Side-chain replacements in a nanobody against a yippee-like protein

The target is a yippee-like protein from Otophysi, possibly one domain of it.

Target sequence: MADYRNCSVLQCMTCNTVLGDSLGICGEVQSLQSIICLKVTEDVKVDKKLEMSLNGQLAFSTYQVLHCAGCHGAVGLALHSTPEHLSALRNLFLLRKELMNCYMLRSGTCVKASKVNFKHRPVDKNIKELKQDLEAQLKQVKILEEMMEKLYTDSVSVV

Starting nanobody sequence: QVQLQESGGGLVQAGGSLRLSCAGSGRTGTIGLRAWFRQAPGKEREFVSSIMIDDGDAVYRDSVKGRFTIARDNAANAVYLQMNSLKPEDTAVYYCAAQDAETLQWYWGQGTQVTVSS

Structure prediction before any mutation:
């Protein structure tokens, strides 16, 4: 089974729209057949409607459905509140493995995400550490983007 | 558990029109999205159009906007693709598809051939 670290992007299997990349992948949760993502692309649309599960593996969780912007297809869930045993997944994006293709950077080929191993270190510790690190880096990038945008806007306004 | 059957394909002159139909049967009560895809010989299958069953919101591939219209008939459990101003590059096997809103499972029809001659 291929290792996800060689995957550069996740694509909607139905329409090939890019929905995520390897930098945003934190692992997988087998019981939900889902790839755990800290970040997704702009082409993942989060449904405004907050839903609650009453039974099953997501019992007593609230979530929003994720849709692909390219075809409207549902592709996963964003979890909000959960029971304790799912607490590591709170505020993360879950993309269904069976609905994703991986573009493998080294070989330049696409493989089904269901054929890729996204598991790595123990989830409860590694996900929290990775989430904190990635969130800190993302915040810095956003600050730099805002500063660059302000400088451009000021330049255009003067001219 | 969902069966989809396309009809309405055929041969048409460039500039002409065709209307494709897709009948659904089986357990369709949780289907949230219906769609059309197409595949030309030697090419990958590509998205054409989709429609949300709840509100009728439709999305189109850029190359068909203004020429194709997707429509739904929830009572008949059917969707349609009205294809106007057809071009030779529209030649393909057209597949209807449906996605279950609860399981996220996709279902596909057998396909119907559309051929647009010069």
């Amino acid at each position: 089974m291929a290792d996800y670290r060689n995957c550069s992007v996740l694509q909607c299997m139905t329409c090939n729209t890019v929905l995520g990349d390897s930098l945003g992948i934190c692992g997988e949760v087998q019981s939900l057949q889902s790839i755990i993502c800290l970040k997704v692309t702009e082409d993942v649309k989060v449904d405004k409607k907050l839903e609650m599960s009453l039974n099953g593996q997501l019992a007593f969780s609230t979530y929003q459905v994720l849709h692909c912007a390219g075809c409207h297809g549902a592709v996963g869930l964003a979890l909000h509140s959960t029971p304790e045993h799912l607490s590591a997944l709170r505020n993360l994006f879950l993309l269904r493995k069976e609905l994703m293709n991986c573009y493998m950077l080294r070989s330049g080929t696409c493989v089904k995400a269901s054929k890729v191993n996204f598991k790595h270190r123990p989830v409860d510790k590694n996900i929290k550490e990775l989430k904190q690190d990635l969130e800190a880096q993302l915040k810095q990038v956003k600050i730099l983007e805002e500063m660059m945008e302000k400088l451009y806007t000021d330049s255009v306004s003067v001219v | 558990q969902v069966q989809l059957q396309e009809s309405g394909g055929g041969l048409v002159q460039a500039g002409g029109s065709l209307r494709l139909s897709c009948a659904g049967s089986g357990r369709t009560g949780t289907i949230g999205l219906r769609a059309w895809f197409r595949q030309a010989p030697g090419k990958e299958r590509e998205f054409v159009s989709s429609i949300m069953i709840d509100d009728g919101d439709a999305v189109y591939r850029d190359s068909v906007k203004g020429r194709f219209t997707i429509a739904r008939d929830n009572a008949a459990n059917a969707v349609y693709l009205q294809m106007n101003s057809l071009k030779p590059e529209d030649t393909a096997v057209y597949y209807c598809a449906a996605q279950d809103a609860e399981t996220l499972q996709w279902y596909w029809g057998q396909g119907t051939q559309v051929t647009v001659s010069s």

Every structure and every ranking below is computed by a prediction model; none has been measured in an assay. Residues are numbered sequentially along each chain, not by an antibody scheme.

1. The first variant makes three replacements in the starting nanobody: L33→I in CDR1, S50→H in CDR2 and T103→S in CDR3. It ranks far lower, so the starting design remains the working design. There, the binder's L33 rests against target H72, the side chain of S50 hydrogen-bonds to the backbone of C71, and T103 uses its own backbone to hydrogen-bond to R96. The variant's placement is too uncertain for its new contacts to be read. Histidine is much larger than serine and may fit poorly beside C71, but with three changes made together the loss cannot be assigned to any one of them.

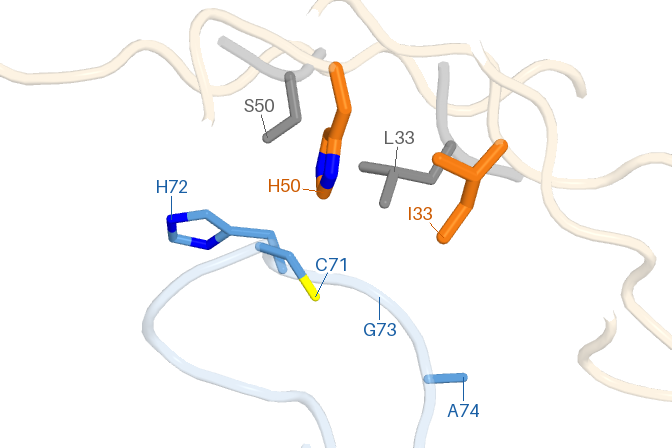
Close-up of L33→I and S50→H, with the old side chains in gray, the new ones in orange and target residues C71, H72, G73 and A74 in blue. Dashes in these pictures mark polar contacts in a single prediction; the text follows the consensus of the predictions, so the two can differ.

2. The next variant combines S50→V and V59→S, both in CDR2, with L104→F in CDR3. It is predicted to strengthen binding and becomes the working design. At position 50 the hydrogen bond to the C71 backbone gives way to contact between valine and H72. S59 still touches H72, as V59 did. L104 lies against A74, V75, R96 and L99 of the target; F104 keeps all four and adds G76 and L77. Contacts from the binder's L33 and D57 to H72 are lost. The larger aromatic side chain at 104 plausibly helps by covering more nonpolar surface, though the three replacements are not separated here.

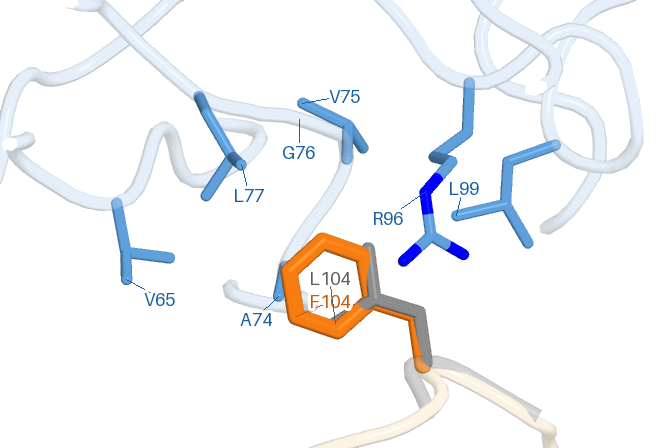
Close-up of L104→F with target residues V65, A74, V75, G76, L77, R96 and L99.

3. Here a single CDR3 residue changes: W106→F. The modelled interaction becomes much weaker, and the working design keeps its tryptophan. W106 hydrogen-bonds to target T14 and also lies against T14 and G73. F106 loses all of these and touches L99 instead. Phenylalanine is aromatic too, but its side chain cannot form a conventional hydrogen bond, which probably accounts for part of the drop.

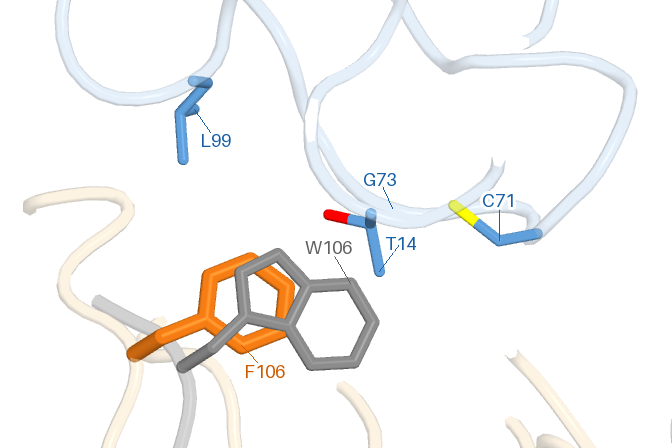
Close-up of W106→F with target residues T14, C71, G73 and L99.

4. This variant tests F104→Y in CDR3, which amounts to adding one hydroxyl group to the ring. It is inferior by the score, and F104 stays. Tyrosine keeps the contacts with A74, V75, G76, R96 and L99 but loses the one with L77. The likely reason is polarity: the added hydroxyl seems poorly suited to a patch that includes several nonpolar side chains.

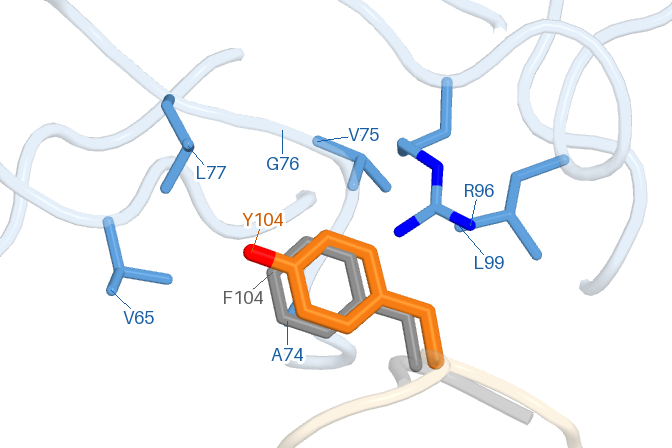
Close-up of F104→Y with target residues V65, A74, V75, G76, L77, R96 and L99.

5. Position 106 changes again, now as W106→L. The variant ranks far lower, leaving W106 in the working design. The tryptophan's hydrogen bond to T14 and its contacts with T14 and G73 are the interactions at stake; the leucine variant has no reliably predicted placement, so nothing can be said about what L106 touches. Leucine is smaller, is not aromatic and cannot make a side-chain hydrogen bond, so it can replace little of what tryptophan offers.

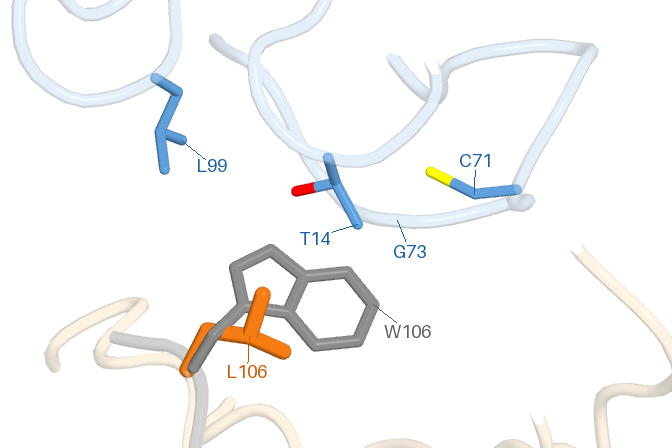
Close-up of W106→L, with the variant laid onto the earlier design's pose, and target residues T14, C71, G73 and L99.

6. Two CDR2 replacements come together: M52→H and S59→T. Binding is predicted to weaken greatly, and neither is carried forward. In the working design M52 makes only slight contact with target H67, while S59 lies against H72. In the variant H52 makes equally slight contact, now with H72, and T59 remains against H72. These small shifts do not explain so large a loss, and the pair leaves open which replacement is responsible.

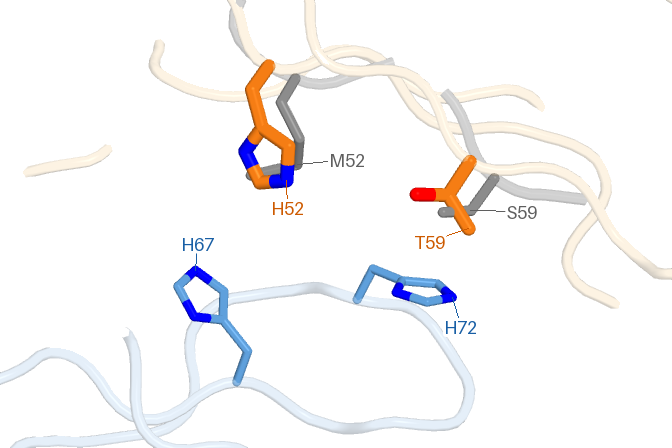
Close-up of S59→T and M52→H with target residues H67 and H72.

7. The next variant carries V50→T in CDR2 with Q99→Y and E102→S in CDR3. It is far inferior by the score, so the working design is unchanged. Before the change, V50 touches H72, and Q99 both lies against G73 and A74 and hydrogen-bonds through its side chain to the backbone of A74. E102 has no lasting contact with the target. No dependable arrangement is predicted for the variant. Tyrosine is bulkier than glutamine and could crowd the region near G73 and A74, but the combination does not isolate that effect.

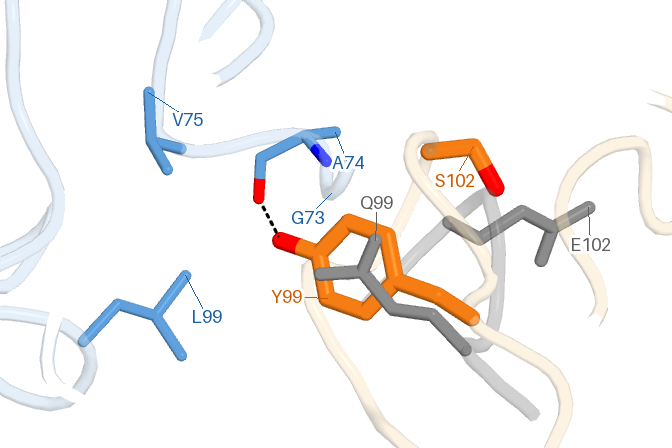
Close-up of Q99→Y and E102→S with target residues G73, A74, V75 and L99.

8. Two CDR3 replacements, F104→L and W106→F, are made at once. The variant ranks far lower, and both aromatic residues of the working design are retained. F104 spans A74, V75, G76, L77, R96 and L99, while W106 hydrogen-bonds to T14 and touches T14 and G73. The new contacts cannot be read with confidence. W106→F alone already brings a large predicted loss, so it may dominate here; how much F104→L adds is unknown.

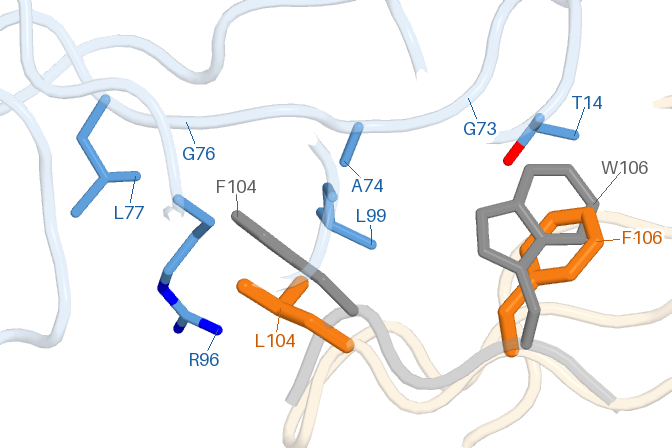
Close-up of F104→L and W106→F, with the variant laid onto the earlier design's pose, and target residues T14, G73, A74, G76, L77, R96 and L99.

9. This variant joins V50→N in CDR2 to Q99→V and F104→M in CDR3. The modelled interaction gets much weaker, and the working design stands. Three contact points are altered together: V50 against H72, Q99 with its packing on G73 and A74 and its hydrogen bond to the A74 backbone, and F104 across its broad patch from A74 to L99. The model settles on no trustworthy placement for the variant. Valine cannot supply the side-chain hydrogen bond that Q99 makes, a plausible contribution to the loss, though not one tested separately.

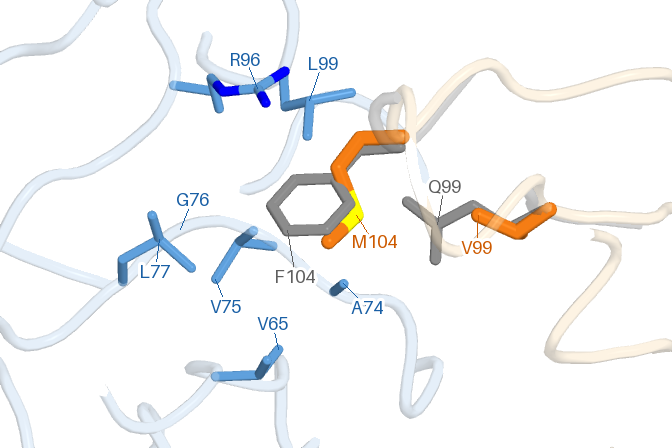
Close-up of F104→M and Q99→V, with the variant laid onto the earlier design's pose, and target residues V65, A74, V75, G76, L77, R96 and L99.

10. A single CDR2 replacement, M52→F, is made. It ranks higher and is carried forward into the working design. M52 only grazes target H67, whereas F52 lies firmly against H72. The binder's framework residue F47 also gains contact with G70. A broad, nonpolar aromatic ring probably suits the histidine surface here better than methionine's flexible chain.

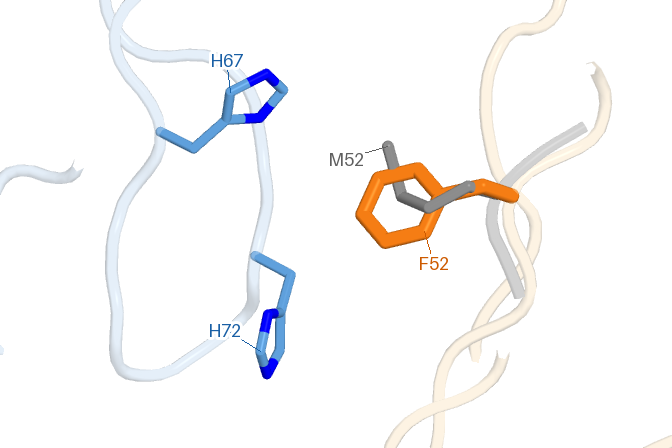
Close-up of M52→F with target residues H67 and H72.

11. In CDR1, L33→N swaps a nonpolar side chain for a polar one of similar size. Binding is predicted to weaken greatly, and L33 is kept. In the working design L33 makes only marginal contact with H72 and G73, and the asparagine variant has no placement firm enough to interpret. The change in polarity may be unfavorable, but such light contacts do not by themselves explain a loss of this size.

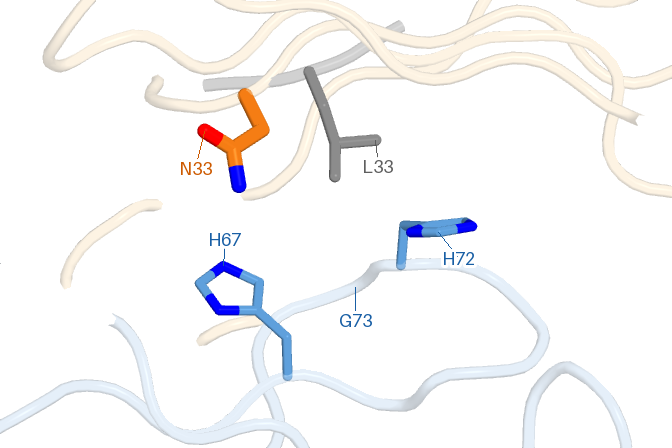
Close-up of L33→N with target residues H67, H72 and G73.

12. Two CDR2 positions change together: V50→S and S59→F. The variant is superior by the score and becomes the working design. S50 exchanges valine's contact with H72 for a side-chain hydrogen bond to the backbone of C71, the same bond seen in the starting nanobody. F59 lies against H72, as S59 did, but presents a much larger aromatic surface, which may favor the interaction. F47 loses a contact with H72. The gain belongs to the pair, since neither replacement is tested alone.

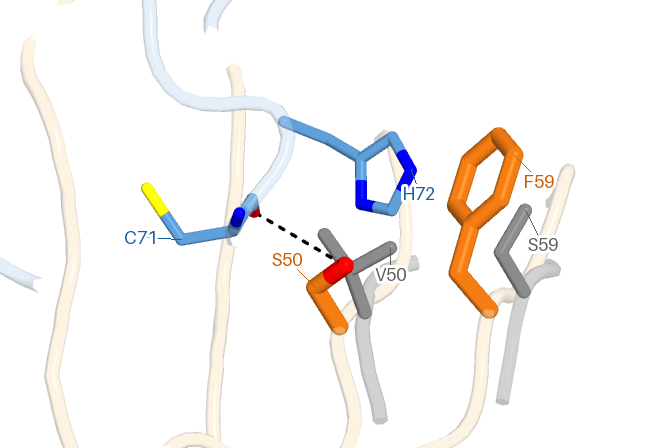
Close-up of V50→S and S59→F with target residues C71 and H72.

13. The same two positions are now changed as S50→V and F59→D. The variant ranks lower, so S50 and F59 remain. V50 gives up the hydrogen bond to the C71 backbone and touches H72. D59 stays in contact with H72 and even adds a hydrogen bond to it, while F47 gains contact with H72 and F52 loses its contact with H67. An extra polar bond evidently does not secure a better score; the loss of phenylalanine's nonpolar surface may outweigh it, though the change at position 50 could also contribute.

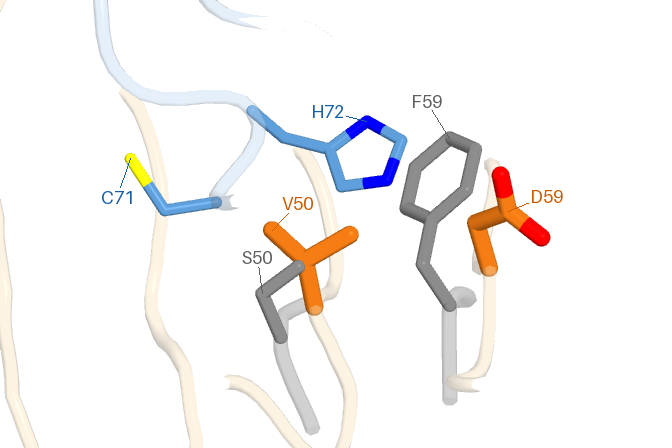
Close-up of S50→V and F59→D with target residues C71 and H72.

14. Only F52→P, in CDR2, separates this variant from the working design. It is predicted to weaken binding, and F52 is retained. The phenylalanine lies against both H67 and H72; the proline holds no lasting contact with the target. Losing the aromatic side chain, and the surface it covers, is the simplest explanation.

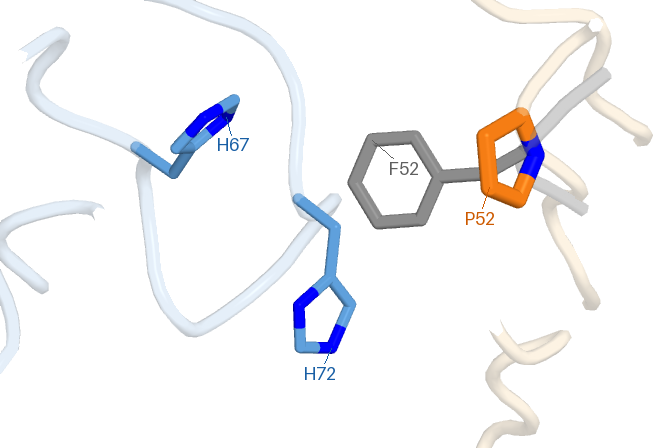
Close-up of F52→P with target residues H67 and H72.

15. D55→S in CDR2 accompanies W106→F in CDR3. By the score this variant is far inferior, and the working design keeps D55 and W106. Neither D55 nor its serine replacement has a stable contact with the target. W106 both hydrogen-bonds to T14 and lies against it; F106 keeps the packing but not the hydrogen bond. That missing bond is a likely factor, consistent with the large loss when W106→F is made alone, although an effect of D55→S cannot be excluded.

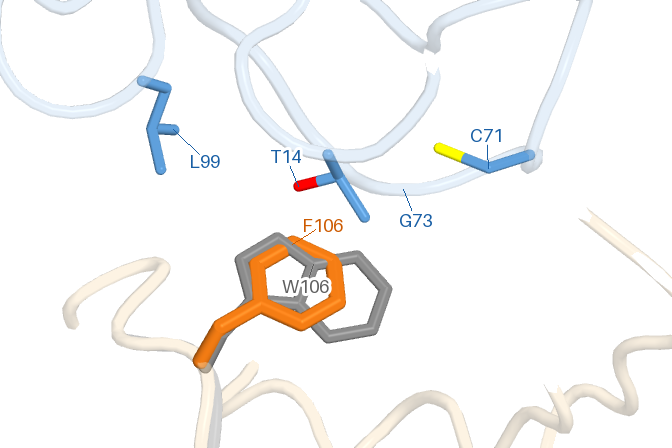
Close-up of W106→F with target residues T14, C71, G73 and L99.

16. This variant pairs S50→D in CDR2 with F104→N in CDR3. It ranks far lower, and the working design is unchanged. S50 hydrogen-bonds to the C71 backbone, and F104 covers A74, V75, G76, L77, R96 and L99. No replacement contacts can be read reliably. Asparagine is smaller and more polar than phenylalanine, so it is probably a poor substitute on that patch, but the added negative charge at position 50 may matter as well.

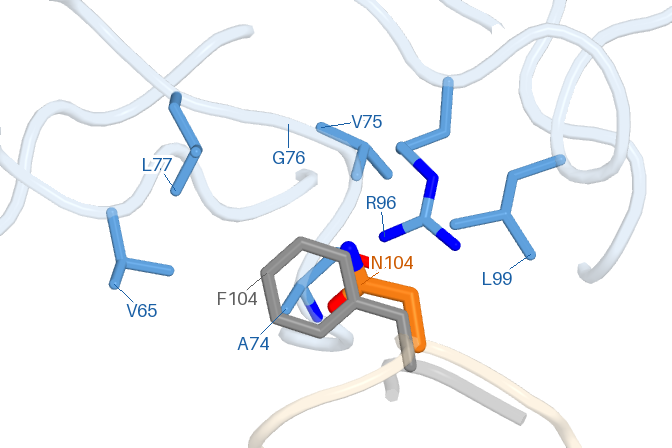
Close-up of F104→N, with the variant laid onto the earlier design's pose, and target residues V65, A74, V75, G76, L77, R96 and L99.

The best design overall is the one formed in the twelfth variant. It differs from the starting nanobody by M52→F, V59→F and L104→F, with serine back at position 50. It ranks far higher than the start, and its interface is predicted with confidence.

Final nanobody sequence: QVQLQESGGGLVQAGGSLRLSCAGSGRTGTIGLRAWFRQAPGKEREFVSSIFIDDGDAFYRDSVKGRFTIARDNAANAVYLQMNSLKPEDTAVYYCAAQDAETFQWYWGQGTQVTVSS

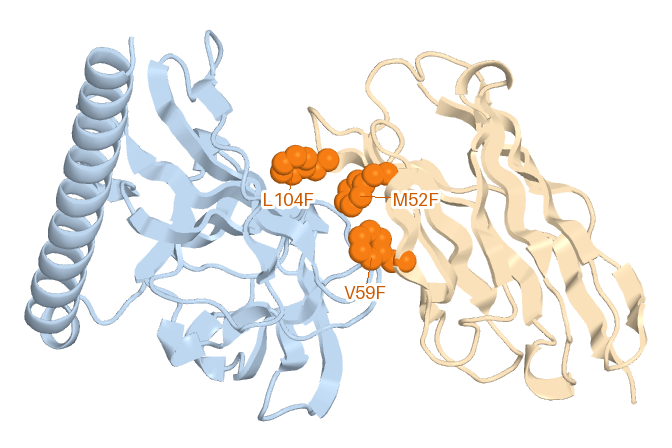
The whole final complex, with the target in pale blue, the binder in pale orange and the side chains that differ from the start shown as orange spheres.

What the predictions favor on this target is a binder with well-placed aromatic side chains, backed by a few specific hydrogen bonds. In CDR3, position 104 calls for a large, nonpolar aromatic residue to cover the patch formed by A74, V75, G76, L77, R96 and L99. Phenylalanine serves best among the residues tried, and even tyrosine's single added hydroxyl lowers the ranking. Leucine, methionine and asparagine appear only in poorer combinations once phenylalanine is in place, so their separate costs are unknown.

Position 106 calls for tryptophan, which both packs on T14 and hydrogen-bonds to it. Phenylalanine and leucine each bring a large predicted loss when tested alone, so aromaticity without the hydrogen bond is not enough.

In CDR2, position 52 favors phenylalanine against H67 and H72. Methionine and proline are both inferior there in single replacements; histidine fares badly only alongside another change. Phenylalanine at 59, also facing H72, belongs to the best design, but its benefit is never separated from that of serine at 50. Aspartate at 59 gains a hydrogen bond and still ranks lower in its pair. Serine at 50 can bond to the C71 backbone, yet valine also occurs in an improved design, so the preference there is unsettled. Histidine, threonine, asparagine and aspartate at 50 all occur in much weaker combinations, which is a reason for caution rather than proof against them.

Elsewhere, L33 is best left alone: asparagine is strongly disfavored, for reasons the contacts do not show. Q99 is worth keeping for its packing on G73 and A74 and its bond to the A74 backbone, although its replacements were tested only in groups. T103 reaches R96 through its own backbone, so the loop's placement may matter more than that side chain. The framework also contributes: F37, R45 and W108 meet T14, E44 hydrogen-bonds to N16, and F47 lies against C71. None of these five was varied, so the predictions support preserving them without showing which are essential.